The target was RelE, the mRNA-degrading endonuclease of a RelBE toxin-antitoxin system from Bacteroidota.

Target sequence: MKVDFLAKFDKDVDNILDKSILEDIADVIETVELAENITELKNIKKLVGFKNAYRIKIGKYRIGFFFENQTVEFARVVHRKDIYKIFP

Starting nanobody (VHH), numbered sequentially along the chain: EVQLVESGGGLVQPGGSLTLSCAASGFTFILRNMAWYRQAPGKKRELVAGISAKGRTNYMDSVKGRFTISRDNAKNSVYLQMNSLRAEDTAVYYCATSKRYGLYLEPDDDLLWGQGTLVTVSS

In silico complex, binder last:
Amino acid sequence: MKVDFLAKFDKDVDNILDKSILEDIADVIETVELAENITELKNIKKLVGFKNAYRIKIGKYRIGFFFENQTVEFARVVHRKDIYKIFP
Amino acid sequence: EVQLVESGGGLVQPGGSLTLSCAASGFTFILRNMAWYRQAPGKKRELVAGISAKGRTNYMDSVKGRFTISRDNAKNSVYLQMNSLRAEDTAVYYCATSKRYGLYLEPDDDLLWGQGTLVTVSS
């Protein structure tokens, strides 16, 4: 699938210092790039009440993304405590 | 701030070898796809080789089997091993990165460039 990144996602990444979390984020991005559809993704949840909004679990962190037209738009990556306040 | 510093260019005979290096700083290197581009006099800058954050590689057809791109995430560095060099490989070589789109870096995206390193293959 195609991938795109919102500016806020880039900012969120710059605030992460834990190398293991950064490597896990890289793994998710690569998995999305190689996948043919979102049903192939593990630890994914569609957000009820929102169109095309999804969340991926990576340890204590959450990746929020939008999906439309075979494109995954990475929006946020933050600690699980914070994702519900800012995403979507 | 993002910095990319290329090195290792020089004068080499046809059939010779060079290793280019790119030292990166000011960004989260392990998430970035990296590439080498080159520009010969009077020509457009062209993609030579790319490497994804996880180490997947791609090459332009004319360098396949001769050039090898690699990365060292511990050193925030990208390398281009160039073997069997030809006169047509003479160019300024640039290290590049982008946070946009996945496996391929597009020349007209928001790419960040180094200053370049000159490779001259004597004819």

All structures and effects on binding were predicted computationally rather than measured.

The first mutant carried Arg32Phe in the binder's CDR1, where the arginine had no stable contact with the target. The predicted outcome was essentially no change in affinity. The mutant could not be placed reliably on the target, and the starting design remained the parent.

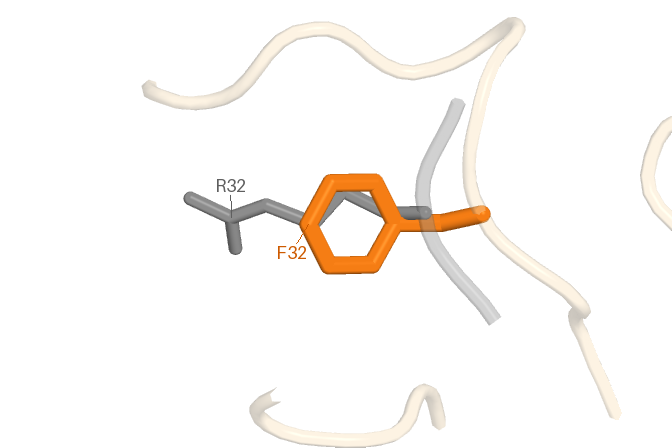
Arg32Phe, with the old side chain gray and the new one orange; target residues, otherwise blue, are too distant to appear. Only one of the repeated predictions is pictured each time, with dashes for its possible hydrogen bonds; some don't hold up in repeat predictions, and the text doesn't count them.

Tyr101Val replaced a CDR3 tyrosine that rested against Val3, on a target strand. Modelled affinity for the target worsened, and the parent was kept. No dependable binding pose emerged, but a short, branched valine probably could not cover the surface reached by the aromatic ring.

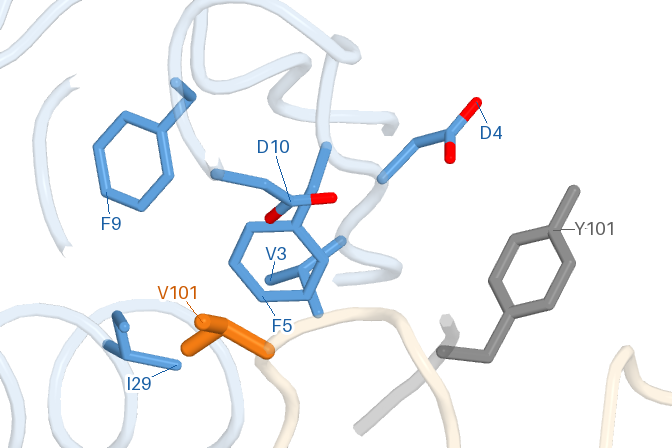
Tyr101Val laid onto the parent's pose, with target Val3, Asp4, Phe5, Phe9, Asp10 and Ile29.

Glu106Arg and Leu111Ile changed two CDR3 residues that lacked persistent target contacts. The pair was predicted to favor binding, and this mutant became the parent. Arg106 formed a salt bridge with target Glu33, while Ile111 stayed out of contact. Binder Tyr101 gained packing against target Phe5. Binder Lys54 exchanged its salt bridge to target Asp27 for packing and gained a backbone hydrogen bond to target Glu30, against which binder Arg56 no longer packed. Reversing a negative charge near Glu33 plausibly helped, although neither mutation was tested alone.

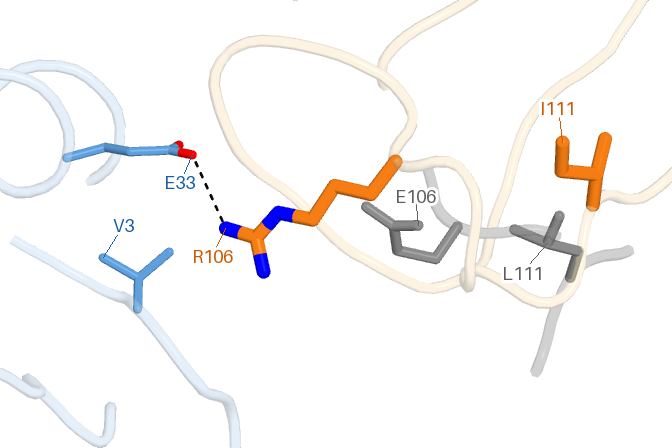
Glu106Arg and Leu111Ile, with target Val3 and Glu33.

Gly102Ser added a side chain to a CDR3 glycine that grazed target Ile29, Glu30 and Glu33. The predicted outcome was a large loss of affinity, so the parent stood. The mutant's placement was uncertain, leaving no contacts to explain the loss.

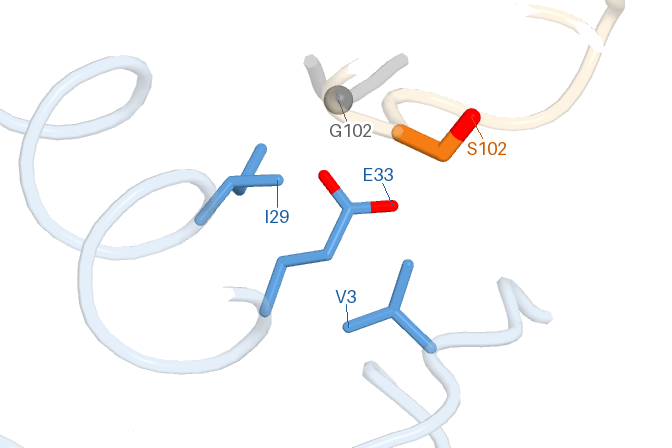
Gly102Ser, with target Val3, Ile29 and Glu33.

Ile30Gln was combined with Arg106Lys. In CDR1, Ile30 lay against target Leu22 and Glu23, while binder Arg106 paired with target Glu33. Computed affinity worsened sharply, and both mutations were dropped. No reliable complex was obtained. A polar glutamine may have suited target Leu22 poorly, or lysine may have paired less well than arginine.

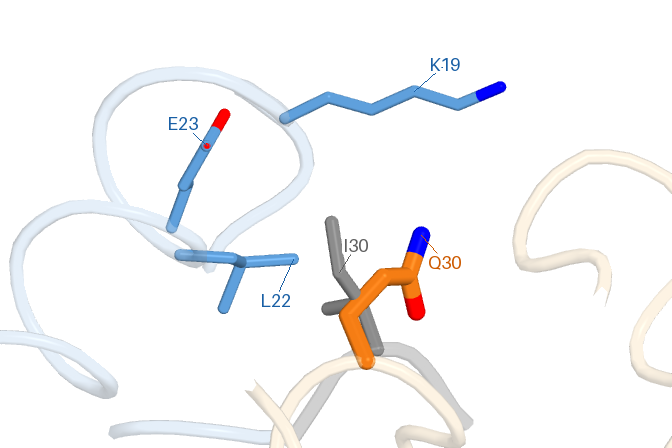
Ile30Gln, with target Lys19, Leu22 and Glu23.

Asn33Pro altered a CDR1 residue with no lasting target contact. The mutation was computed to be favorable and was carried forward. Proline made no lasting contact either. Its ring may have restrained the loop in a useful shape, but the contacts offered no explanation.

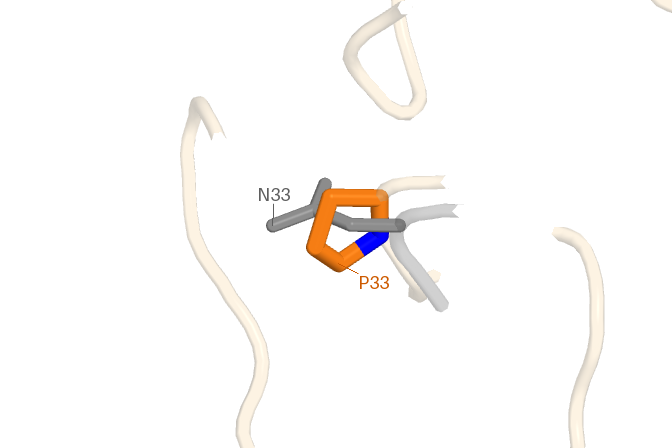
Asn33Pro, with no target residue near enough to show.

Thr28Ile and Leu105Ile were introduced together. Thr28 in CDR1 sat against target Val13 and Leu22, whereas Leu105 in CDR3 had no regular partner. The predicted outcome was a gain of affinity, making this mutant the parent. Ile28 met the same two helical residues, and Ile105 remained unengaged. Isoleucine probably matched that nonpolar patch better than threonine, though a contribution from position 105 could not be excluded.

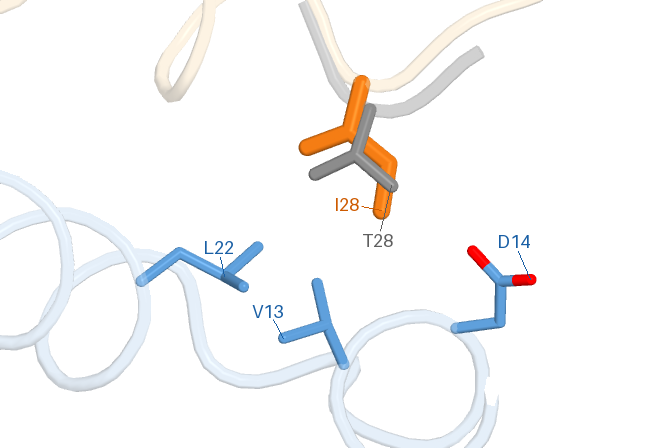
Thr28Ile, with target Val13, Asp14 and Leu22.

Gly102Thr and Arg106Ser replaced the glycine that brushed target Ile29 and Glu33 and the arginine that bridged to Glu33. Predicted affinity was roughly maintained, and the parent was unchanged. Thr102 lightly touched target Val3, Phe5 and Glu33, the salt bridge disappeared, and binder Tyr101 gained packing against target Asp10. Gains and losses may have offset each other. In this background, neither the glycine nor the salt bridge appeared indispensable.

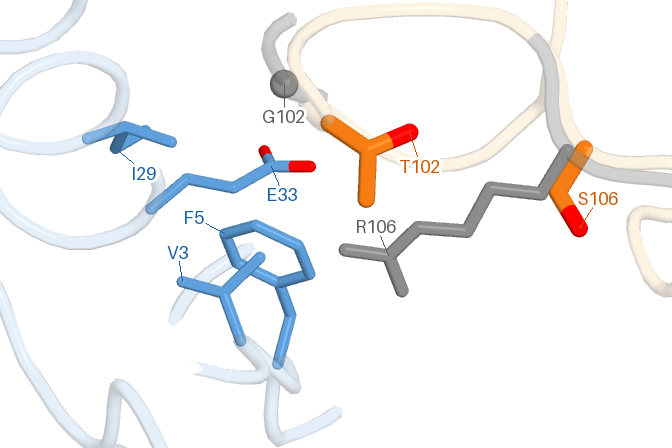
Gly102Thr and Arg106Ser, with target Val3, Phe5, Ile29 and Glu33.

Arg32Phe was next made in the current parent, where Arg32 still had no stable target contact. It was predicted to be favorable for binding and was adopted. Phe32 did not engage the target, but binder Tyr101 gained packing against target Asp10, and binder Leu31 lost its contact with target Val13. The benefit was presumably indirect. Because the same mutation had been neutral earlier, it may have depended on intervening changes, such as the neighboring Pro33.

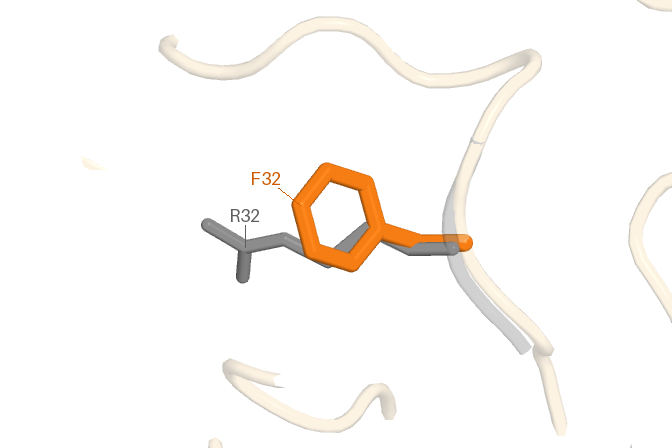
Arg32Phe, with no target residue close enough to draw.

Pro107Glu changed a CDR3 proline without a consistent target contact. The predicted outcome was no appreciable change in affinity, and proline was retained. The glutamate also found no partner, suggesting that this position contributed little to the interface.

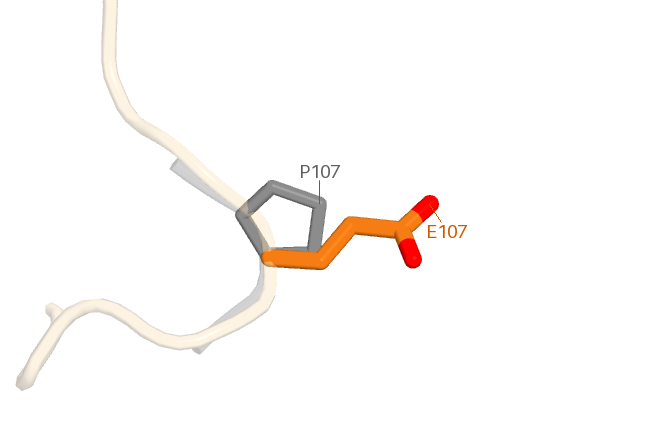
Pro107Glu, with no target residue near enough to show.

Ile28Thr was paired with Arg100Gly. Binder Ile28 contacted target Val13 and Leu22, and Arg100 in CDR3 skimmed the target strand at Val3, Asp4 and Phe5. Modelled affinity worsened greatly, and the mutant was set aside. Thr28 kept both partners, but Gly100 lost touch with the strand. New packing by binder Ile30, Leu31 and Arg56, against target Glu23, Val13 and Glu30 respectively, did not compensate. A more polar residue at 28 and a more flexible CDR3 could each have contributed.

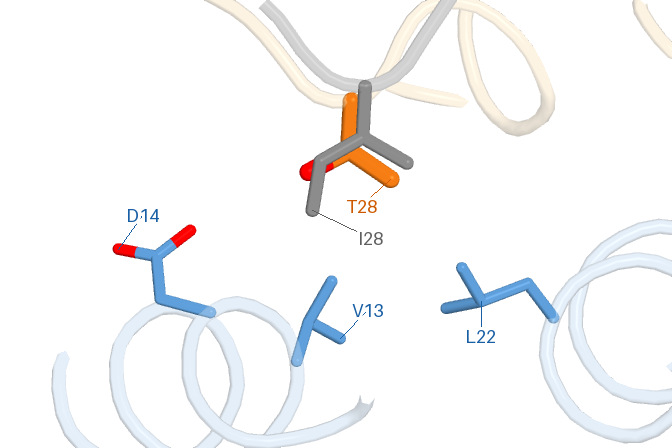
Ile28Thr, with target Val13, Asp14 and Leu22.

Lys54Tyr replaced a CDR2 lysine lying along a target helix at Ala26, Asp27 and Glu30. It was computed to be strongly unfavorable and was not kept. Tyr54 contacted both acidic residues, with a backbone hydrogen bond to Glu30, but lost Ala26. Binder Ile30 and Leu31 picked up target Glu23 and Val13, respectively. Removing a flexible, positive side chain from this acidic surface probably outweighed those additions.

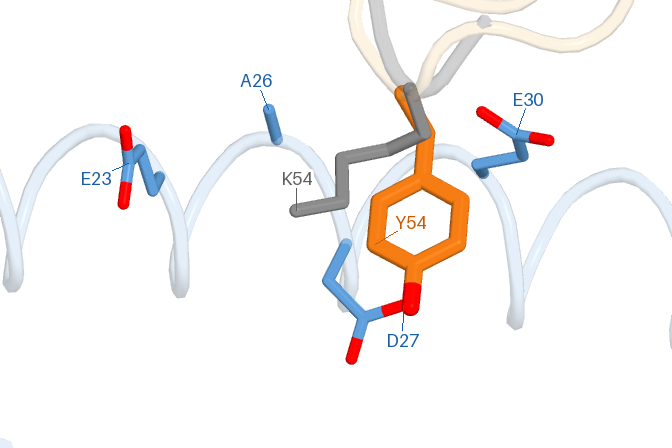
Lys54Tyr, with target Glu23, Ala26, Asp27 and Glu30.

Ile28Val and Leu31Asn both fell in CDR1, where Ile28 met target Val13 and Leu22, and Leu31 nestled against target Leu22, Ile25 and Ala26. The predicted outcome was a large loss of affinity, and the parent was retained. The mutant had no well-defined pose. Placing an amide against nonpolar residues was a plausible cause, although shortening residue 28 might also have mattered.

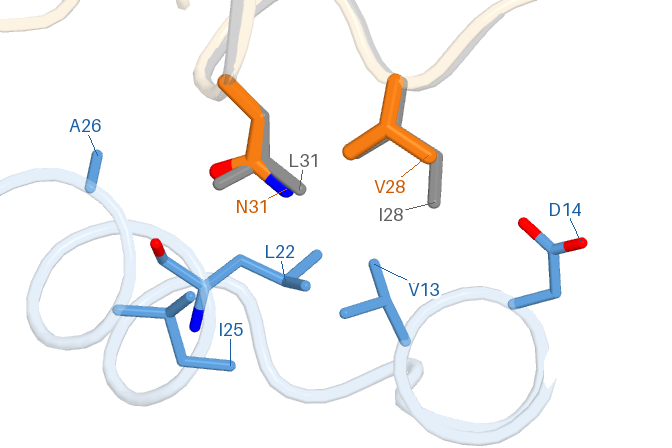
Leu31Asn and Ile28Val laid onto the parent's pose, with target Val13, Asp14, Leu22, Ile25 and Ala26.

Ala53Val enlarged a CDR2 residue in marginal contact with target Ala26 and Glu30. Predicted affinity worsened markedly, so alanine stayed. Val53 packed against both residues, binder Ile30 reached target Glu23, and binder Lys54 gained a backbone hydrogen bond to target Glu30. These added contacts did not explain the loss, though the branched side chain may have crowded the helix.

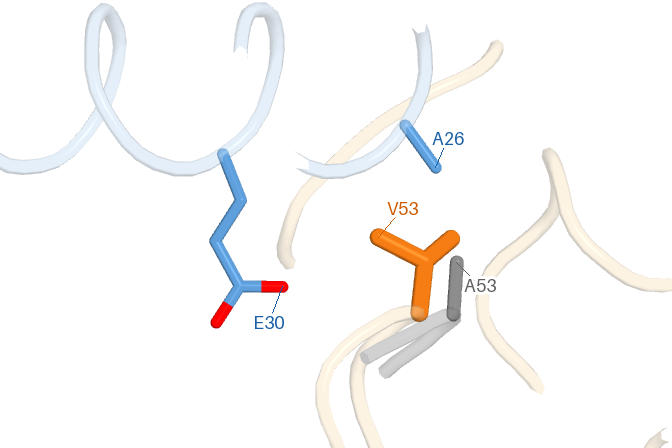
Ala53Val, with target Ala26 and Glu30.

Asn58Arg put a positive charge at a CDR2 position with no sustained target contact. It had essentially no predicted effect on binding and was not carried forward. The arginine remained unpaired, presumably too far from the target's acidic residues to help.

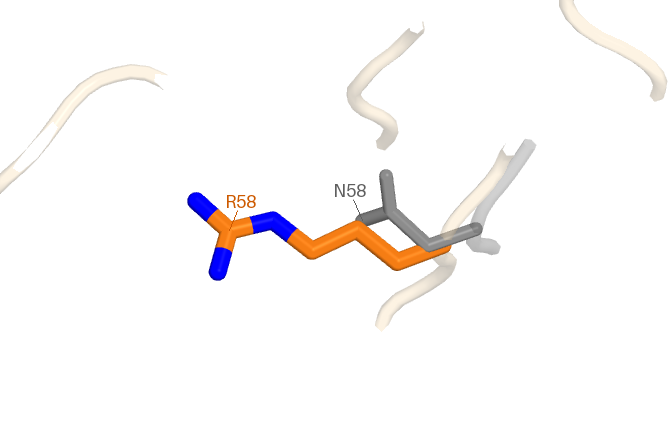
Asn58Arg, with no target residue close enough to draw.

Lys54His and Arg100Val replaced the lysine lying against target Ala26, Asp27 and Glu30 and the arginine grazing target Val3, Asp4 and Phe5. The predicted outcome was a large loss of affinity, and the parent stood. His54 kept the lysine's partners, it and binder Ala53 formed backbone hydrogen bonds to target Glu30, and Val100 packed against target Phe5. Histidine is mostly uncharged at neutral pH, so lost positive charge was a likely cause, as with Lys54Tyr, although the two mutations were not separated.

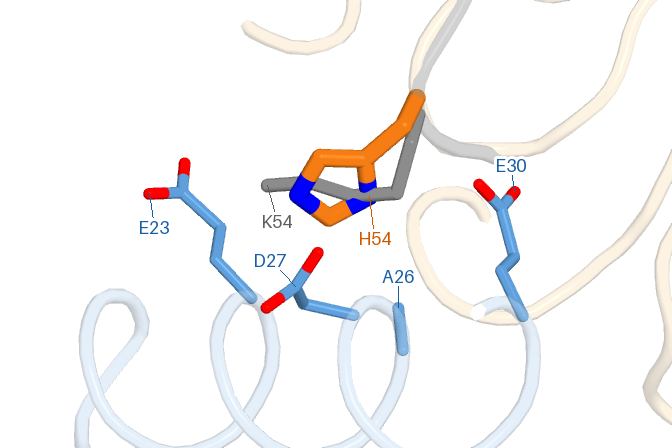
Lys54His, with target Glu23, Ala26, Asp27 and Glu30.

The best design overall carried Thr28Ile, Arg32Phe, Asn33Pro, Leu105Ile, Glu106Arg and Leu111Ile. It was predicted to bind far better than the starting nanobody, with a confidently modelled interface.

Final sequence: EVQLVESGGGLVQPGGSLTLSCAASGFIFILFPMAWYRQAPGKKRELVAGISAKGRTNYMDSVKGRFTISRDNAKNSVYLQMNSLRAEDTAVYYCATSKRYGLYIRPDDDILWGQGTLVTVSS

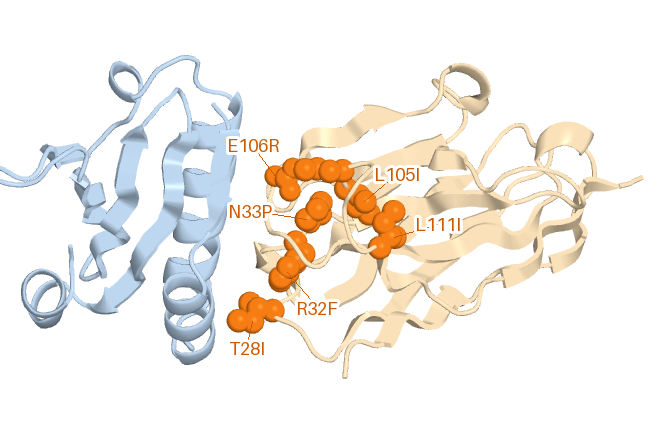
The whole final complex, with the target pale blue, the binder pale orange and side chains that differ from the start as orange spheres.

Taken together, the predictions favored nonpolar CDR1 side chains, Ile28, Ile30 and Leu31, over the target patch formed by Val13, Leu22, Ile25 and Ala26. Along the acidic helix face they favored positive charges and hydrogen-bond donors. Binder Lys54 lay across target Ala26, Asp27 and Glu30, binder Ser52 hydrogen-bonded to Glu30, and binder Arg56 formed a salt bridge with Glu30 while touching target Leu34. Binder Arg106 paired with target Glu33, although it was replaceable in one combination.

In CDR3, the models favored aromatic Tyr101, which covered target Phe5, Phe9, Asp10 and Ile29 and hydrogen-bonded to Asp10. Binder Leu103, never varied, lay against target Glu30, Glu33 and Leu34, with a backbone hydrogen bond to Glu33. Binder Pro33 and, in the later background, Phe32 helped without direct contact.

The predictions argued against replacing the binder's Lys54 with an uncharged ring, enlarging Ala53 or shrinking Tyr101 to valine, and introducing Ser102 alone. Polar residues at binder positions 28, 30 or 31 and removal of Arg100 were also disfavored, though only double mutants supported this. Matching the target's charge and polarity appeared to matter more than adding contacts.